# Designing a Minibinder for rRNA Methyltransferase H

The target is ribosomal RNA large subunit methyltransferase H from Parvularculaceae.

Target sequence: MFRLSIAAAGKDRGTPTAEMTGTYLDRASGMARGLGIDGPSLHVIEAPKALSGPERQAREAELLLGAVPPGDGIILLEERGKNMKSRDIAALIEKHRDDGAGGLHFMIGGADGFGSALTKDHPQVRGTLSFGAATWPHMLCRVMLAEQLYRAMTLLAGHPYHRD

Starting binder, 73 residues: MKLSDEDLDEFAKQFSQAKNPKDFERAFEYLVRIADEKDFEEKYLDWFQENFPDVDSSLGYVFLDLFIAFKRR

Predicted complex (target, then binder):
């Protein structure tokens, strides 16, 4: 089955953002099986607290990359990424699945972002994503992405959740 | 209680400054205290579209769901 996931740096537990992320991903996974999709799942990594700056970013990138199968595609969620609407995100997932890719994994960096440690130049990175020009707190990015993955599943399944 | 554009702008400011889940929770606590679910829904979606015209409007519902989750805690 085609693998779909979010890989994110930084723990978030026991908060409404964490709960809602889980709720959206549970709904999405319930629909995804009928679409030939395994997931979406959430993988959270945490670099040692002693690290900071570029060293922490490098460790986070290592842990994020280790969380996904070699050869699977990666989409970086970053401020200057491609501004995609819900139908664009659904079409992206559909294309990779239908082209026979092993999986597609959306990555959210830590509080300081990816820096130069993980960029669109990495051979597994297939694109970038943003939710407009605004700078979003990374915990909200996680919730927003989870909701958009659920919405993408509803679009692919033909369910009436999405409203243009 | 009725939300003003200034209330939503202050929320957006506090929201953009959040560094961790507790900061994020505090930003919503202000809004939850001054607005009910219906008032927030009626005012917020128009405000969101006007202030983030480059963002897919479907993402506006994420903030609504978050507000409801915080309101009902």
């Amino acid at each position: 089955m085609f693998r779909l996931s979010i890989a994110a740096a930084g723990k978030d537990r026991g908060t409404p953002t964490a709960e809602m992320t889980g709720t959206y991903l549970d709904r999405a996974s319930g629909m995804a099986r009928g679409l030939g999709i395994d997931g979406p799942s959430l993988h959270v990594i945490e670099a040692p607290k002693a690290l900071s700056g570029p060293e922490r970013q490098a460790r986070e990138a290592e842990l994020l990359l280790g969380a996904v199968p070699p050869g699977d595609g990666i989409i970086l969620l970053e401020e200057r990424g491609k501004n995609m609407k819900s139908r664009d995100i659904a079409a992206l997932i559909e294309k990779h699945r239908d082209d026979g890719a092993g999986g597609l994994h959306f990555m959210i960096g830590g509080a300081d972002g990816f820096g130069s440690a993980l960029t669109k130049d990495h051979p597994q990175v297939r694109g970038t994503l943003s939710f407009g020009a605004a700078t979003w707190p990374h915990m909200l990015c996680r919730v927003m992405l989870a909701e958009q993955l659920y919405r993408a599943m509803t679009l692919l399944a033909g369910h009436p959740y999405h409203r243009d | 209680m009725k939300l003003s554009d200034e209330d939503l702008d202050e929320f957006a400011k506090q929201f953009s400054q959040a560094k961790n889940p507790k900061d994020f929770e505090r930003a919503f606590e202000y809004l939850v205290r001054i607005a009910d679910e219906k008032d927030f829904e009626e005012k917020y979606l128009d405000w969101f579209q006007e202030n983030f015209p480059d963002v897919d409007s479907s993402l506006g519902y994420v903030f609504l769901d978050l507000f409801i989750a915080f309101k009902r805690r």

The site on the target combines nonpolar helical residues, including P16, M20, M139, L140, V143 and M144, with a loop bearing F131, W136 and P137. The target's Y24, N83, S86, Q148 and R151 offer polar partners.

All structures and outcomes here come from computation, and no affinity has been measured. Each variant edits the incumbent, the best binder so far.

## 1. K19M/D56N

In the binder's loops, K19 grazes target H138, while D56 rests on target K85 and hydrogen-bonds to the backbone of target S86. What happens when both charges are removed?

The modelled interaction gets weaker, and the starting design stays. N56 hydrogen-bonds to target S86 and Q148, but binder S58 loses its bond to target S86, and M19 makes only glancing contacts. Either edit could be responsible.

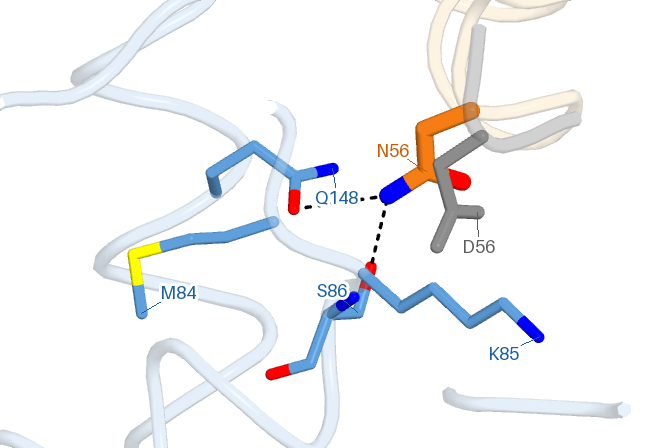
D56N beside target K85, S86 and Q148, with the old side chain gray, the new one orange and target residues blue. In every panel, a dashed line is a polar contact in that particular model; a bond that most other predictions lack is treated as absent in the text.

## 2. F24I

F24, in the binder's second helix, lies against target L140. How does a smaller, branched hydrophobe fare?

It outperforms phenylalanine in silico and is kept. I24 meets target M139, and binder P21 gains contact with target D12. Removing the ring may let this helix settle more comfortably.

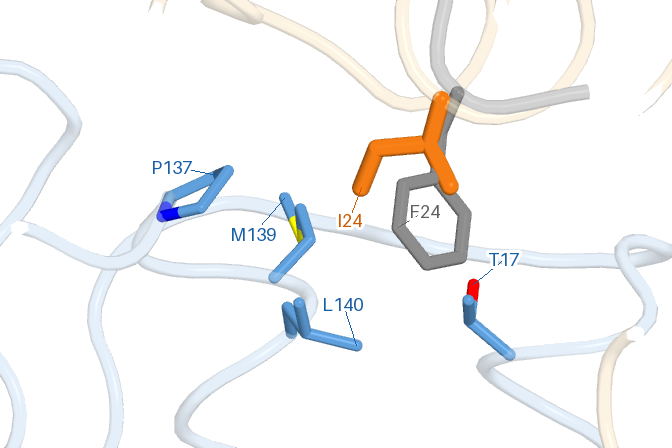
F24I with target T17, P137, M139 and L140.

## 3. F70Y

F70, in the binder's fourth helix, sits against target P16. Does adding a hydroxyl to its ring matter?

The predicted effect is positive, and F70Y is carried forward. Y70 keeps the same partner, in a common pairing of aromatic ring and proline. The contacts do not explain the gain, though a hydroxyl may suit a partly exposed position.

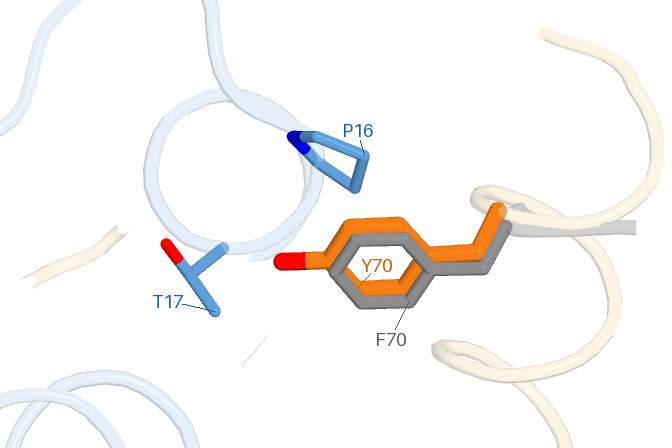
F70Y beside target P16 and T17.

## 4. L66F

L66, also in the binder's fourth helix, nestles against target T17 and M20. What does an aromatic ring do here?

It is predicted to weaken binding greatly, so leucine stays. No reliable bound arrangement emerges. The larger, stiffer side chain probably crowds the target helix.

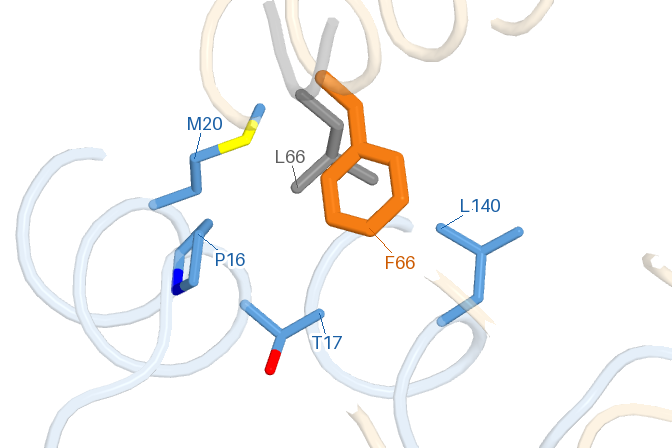
L66F with target P16, T17, M20 and L140.

## 5. D54V/V62Y

Binder loop residue D54 touches target G132 and hydrogen-bonds with target N83 and A133. V62, in the binder's fourth helix, fits against target V143, M144 and E147. What follows from making the first nonpolar and the second aromatic?

The pair is predicted to be severely damaging and is dropped. The binder cannot be placed with confidence. Tyrosine may overfill the valine's space, although losing the aspartate could also contribute.

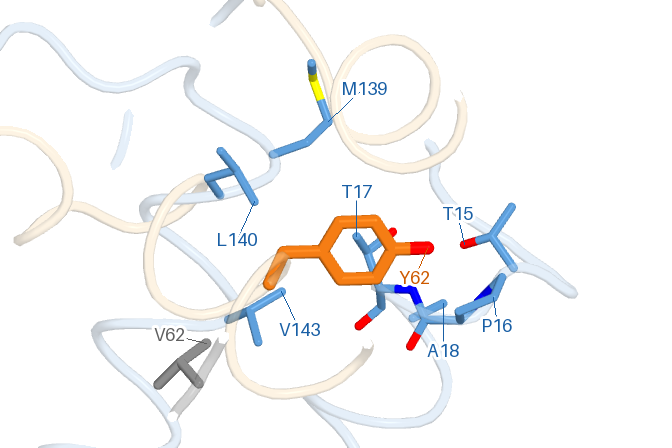
V62Y, overlaid on the earlier design's pose, with target T17, M139, L140 and V143.

## 6. A69V

In the incumbent, A69 of the fourth helix touches target P16. How is a little more bulk received?

The variant underperforms in silico, and alanine remains. V69 reaches target M20 as well as P16, and binder P21 picks up target T15. These additions do not explain the loss, but valine's poorer tendency to form helices might.

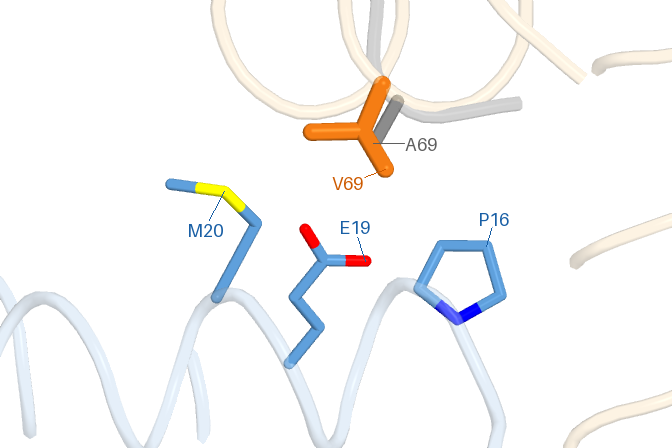
A69V near target P16, E19 and M20.

## 7. D56F/A69V

Binder D56 leans on target K85 and hydrogen-bonds to both the backbone and side chain of target S86, while binder A69 touches target P16. What if a phenylalanine in the loop accompanies the valine?

The modelled interaction gets much weaker, and neither edit is kept. No dependable complex is predicted. Since A69V alone costs less, D56F probably adds harm by replacing a hydrogen-bond acceptor with a bulky ring.

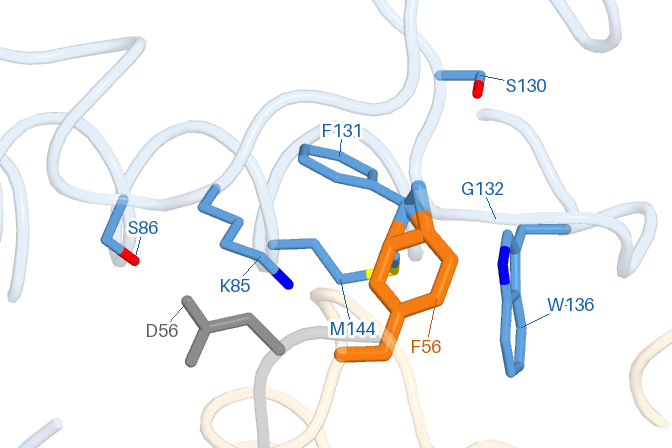
D56F with target K85, S86, F131 and W136.

## 8. R73M

R73, the binder's last residue, rests on target P16. Does exchanging it for an uncharged chain make a difference?

The edit is predicted to be tolerated, with no real gain, so the incumbent stands. M73 still touches target P16, and binder K19 forms a salt bridge with target D112. The proline contact apparently needs no positive charge.

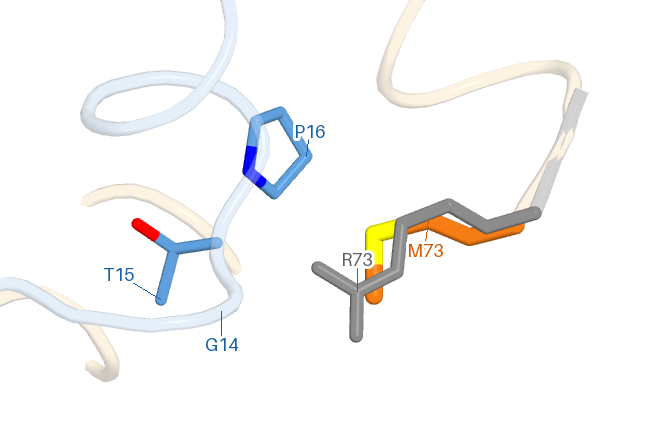
R73M beside target G14, T15 and P16.

## 9. F52H

Binder loop residue F52 contacts target A134 and W136. How does a smaller, more polar ring compare?

F52H is predicted to strengthen binding and joins the incumbent. H52 retains only target W136, binder F15 gains target P137, and binder S58 loses its bond to target S86. Histidine may preserve the ring contact while agreeing better with nearby water.

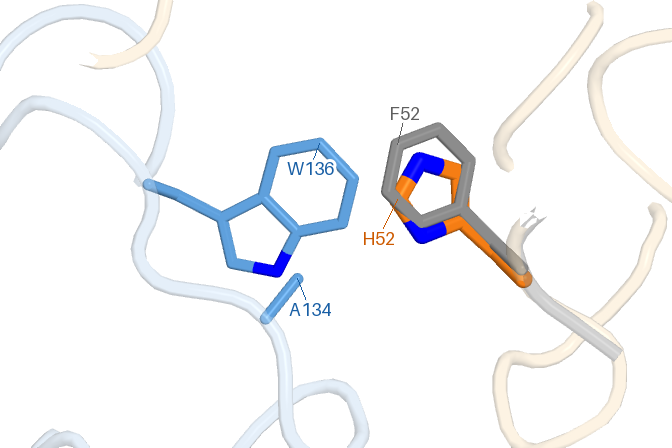
F52H with target A134 and W136.

## 10. H52I/V62S/D65Y

Binder H52 touches target W136, and binder V62 meets target V143, M144 and E147. D65, in the binder's fourth helix, contacts target M20, hydrogen-bonds to target Y24 and forms a salt bridge with target R163. What comes of replacing all three?

The predicted effect is strongly negative, and the incumbent holds. With the binder's placement uncertain, new contacts cannot be read. Losing a ring, a nonpolar contact or a charge pair could each matter.

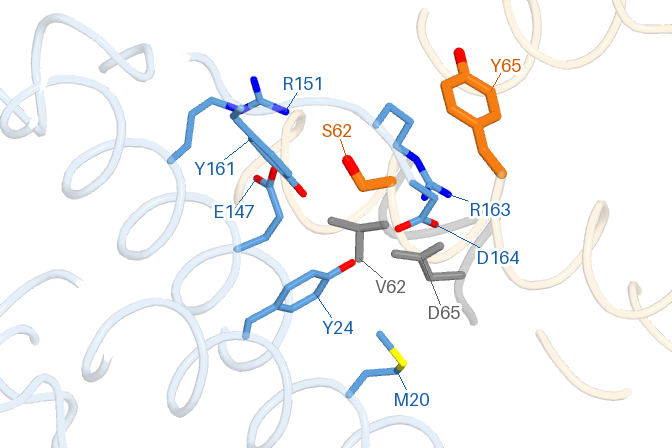
V62S/D65Y, overlaid on the earlier design's pose, with target M20, Y24, E147 and R163.

## 11. P21L/W47Y

P21, in the binder's second helix, touches target D12 and M139, whereas W47, in its third, has no lasting target contact. How do leucine and tyrosine fare in their places?

Together they are predicted to be advantageous, and both are kept. L21 has the same partners, and Y47 makes no consistent contact. Leucine may fit target M139 better or steady its own helix, but neither edit is tested alone.

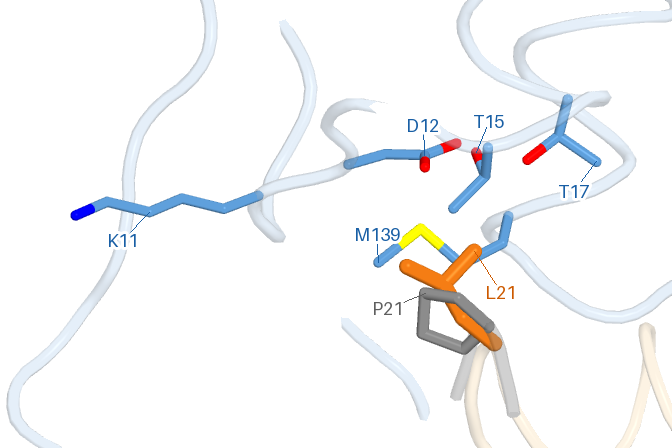
P21L near target D12, T15 and M139.

## 12. P53D

Binder loop residue P53 only brushes target K85. What does an acidic side chain do near this lysine?

The variant underperforms badly in silico, so proline stays. D53 finds no steady partner. Binder L21 loses target D12, binder F48 loses target W136, and binder I24 shifts from target M139 to L140. Such scattered changes suggest that proline's rigidity helps position the wider interface.

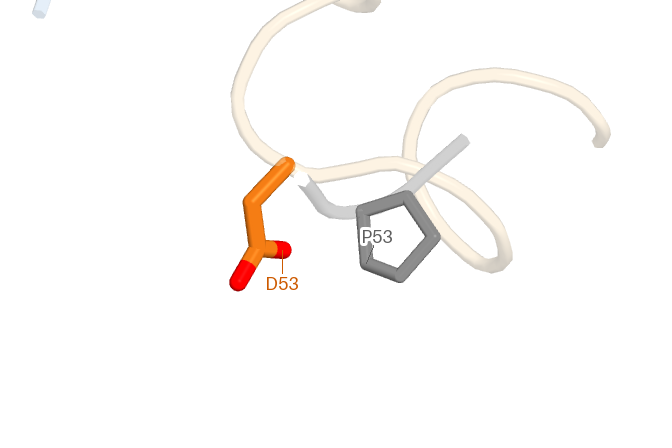
P53D, with no target residue close enough to be drawn.

## 13. L21F/D56G/V62I

Binder L21 touches target D12 and M139, binder D56 engages target K85 and S86, and binder V62 meets target V143, M144 and E147. What happens when both hydrophobes grow and the aspartate becomes glycine?

This combination is predicted to weaken binding sharply and is discarded. It yields no trustworthy bound structure. Glycine gives up the side-chain hydrogen bonds, and either larger residue might crowd the target, but these effects cannot be separated.

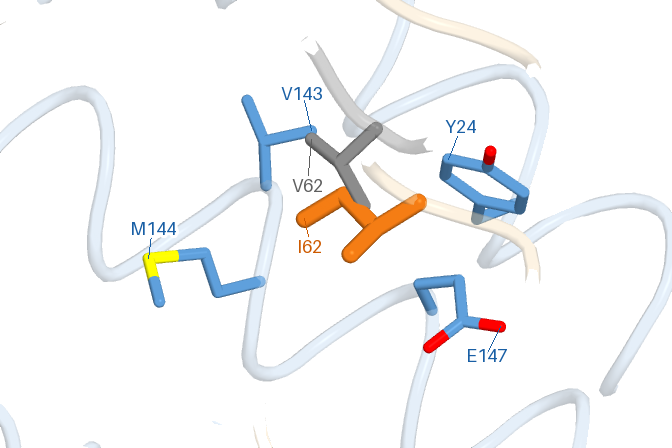
V62I with target Y24, V143, M144 and E147.

## 14. F15L/S57G/L64V

F15, in the binder's first helix, lies on target P137 and L140. S57 and L64, in its fourth, have no regular target partners. What is the effect of shrinking all three?

The modelled interaction gets stronger, and all three edits are carried forward. L15 keeps only target L140, while G57 and V64 still lack steady contacts. The contacts offer no clear explanation, and no single edit can take the credit.

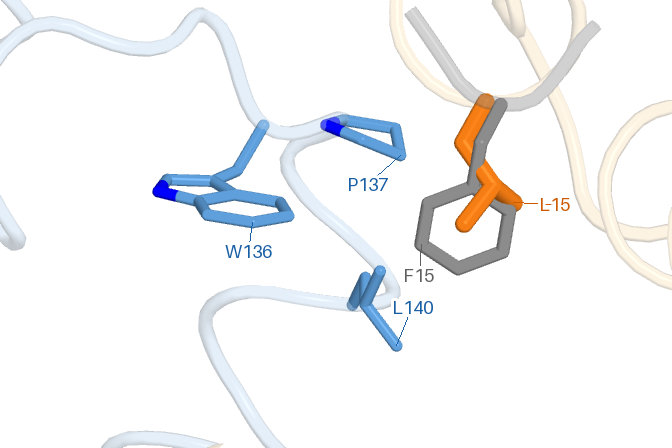
F15L beside target W136, P137 and L140.

## 15. L21P/V55P/S58T

Binder L21 touches target D12 and M139, and binder loop residue V55 touches target F131. S58, in the binder's fourth helix, hydrogen-bonds to target Q148 and R151. How do two prolines and a threonine compare?

The predicted effect is negative, leaving the incumbent in place. P21 keeps leucine's partners, P55 moves to target N83 and K85, and T58 touches target R151 but bonds only to target Q148. Among other shifts, binder D54 loses its backbone bond to target N83. A reshaped loop may be the cost, though reversing P21L could also contribute.

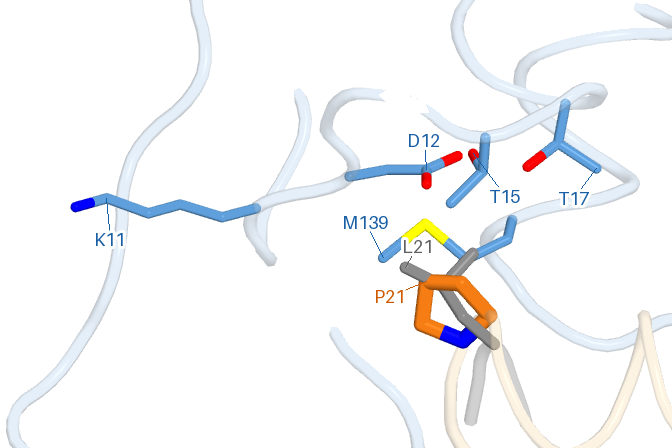
L21P near target D12, T15 and M139.

## 16. L15M

Binder L15 rests against target L140. Does a longer, more flexible hydrophobe change anything?

The modelled interaction is essentially unchanged, and leucine is retained. M15 reaches target P137 as well as L140. This position seems to accept more than one nonpolar shape.

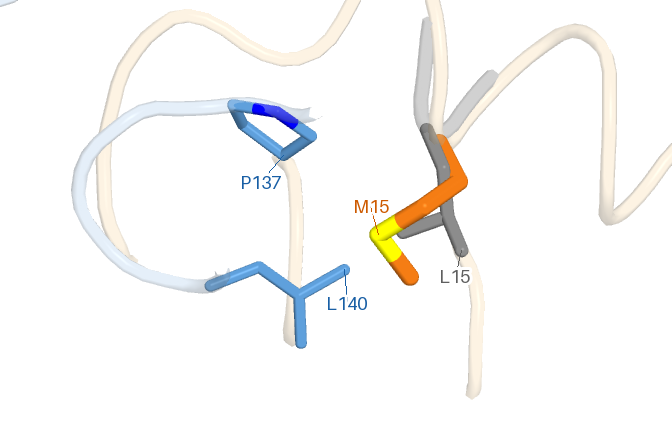
L15M with target P137 and L140.

## 17. S16L

S16, in the binder's first helix, skims target T135. What does a larger, nonpolar side chain do there?

It performs about as well as serine in silico and is not adopted. L16 reaches target W136, while binder I24 trades target P137 for L140. The added contact may be too peripheral to matter.

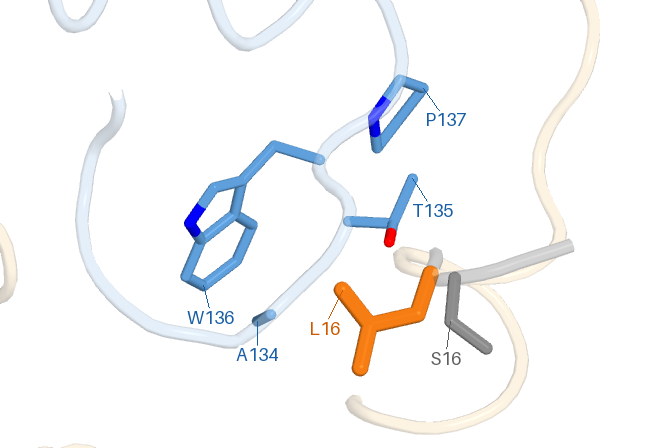
S16L beside target A134, T135, W136 and P137.

## 18. S58D

Binder S58 hydrogen-bonds to target Q148 and R151 and also lies against that arginine. What follows from giving it a negative charge?

The predicted effect is neutral, so serine stays. D58 forms a salt bridge with target R151 in place of serine's hydrogen bonds. Binder A69 gains target M20, while binder Y61 and V62 lose target R163 and Y24, respectively. The gains and losses plausibly cancel.

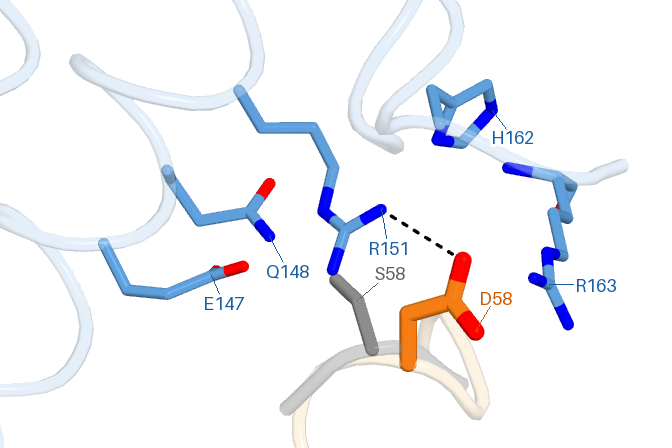
S58D with target E147, Q148, R151 and R163.

## What this target wants from a binder

The best design is variant 14, which carries F15L/P21L/F24I/W47Y/F52H/S57G/L64V/F70Y. It far outperforms the start in silico, and its interface is predicted with confidence.

Final sequence: MKLSDEDLDEFAKQLSQAKNLKDIERAFEYLVRIADEKDFEEKYLDYFQENHPDVDGSLGYVFVDLFIAYKRR

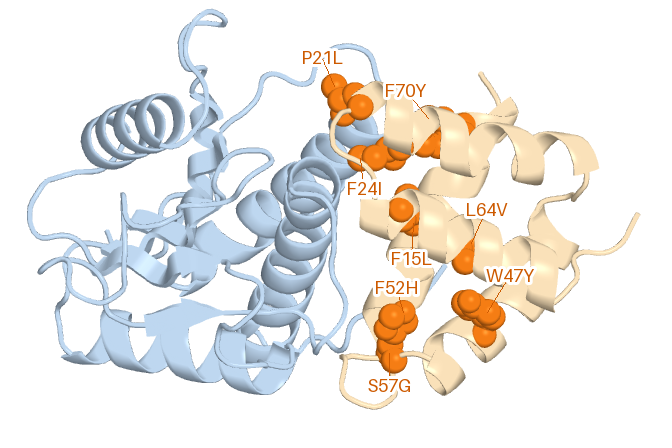
The final complex, with the target pale blue, the binder pale orange and side chains that differ from the start as orange spheres.

The predictions favor a closely fitting nonpolar face on the binder's fourth helix. Its L59, V62, F63 and L66 cover target M20, F131, W136, L140, V143 and M144. Around them, the models retain short polar side chains: binder D54 at target N83, binder D56 at target S86, binder S58 at target Q148 and R151, and binder D65 at target Y24 and R163.

Single edits support a branched hydrophobe, isoleucine, at binder position 24, and rings with some polarity at 52 (histidine) and 70 (tyrosine). Leucines at binder positions 15 and 21 are favored only as parts of combined edits. Binder positions 15, 16, 58 and 73 each tolerate an alternative.

The predictions argue against extra bulk at binder positions 66 and 69, and for keeping binder P53 despite its slight contact. Every variant altering binder D54, D56, V62 or D65 also underperforms in silico, though always alongside other edits. Across this site, the models seem to reward fit and loop geometry more than added contacts.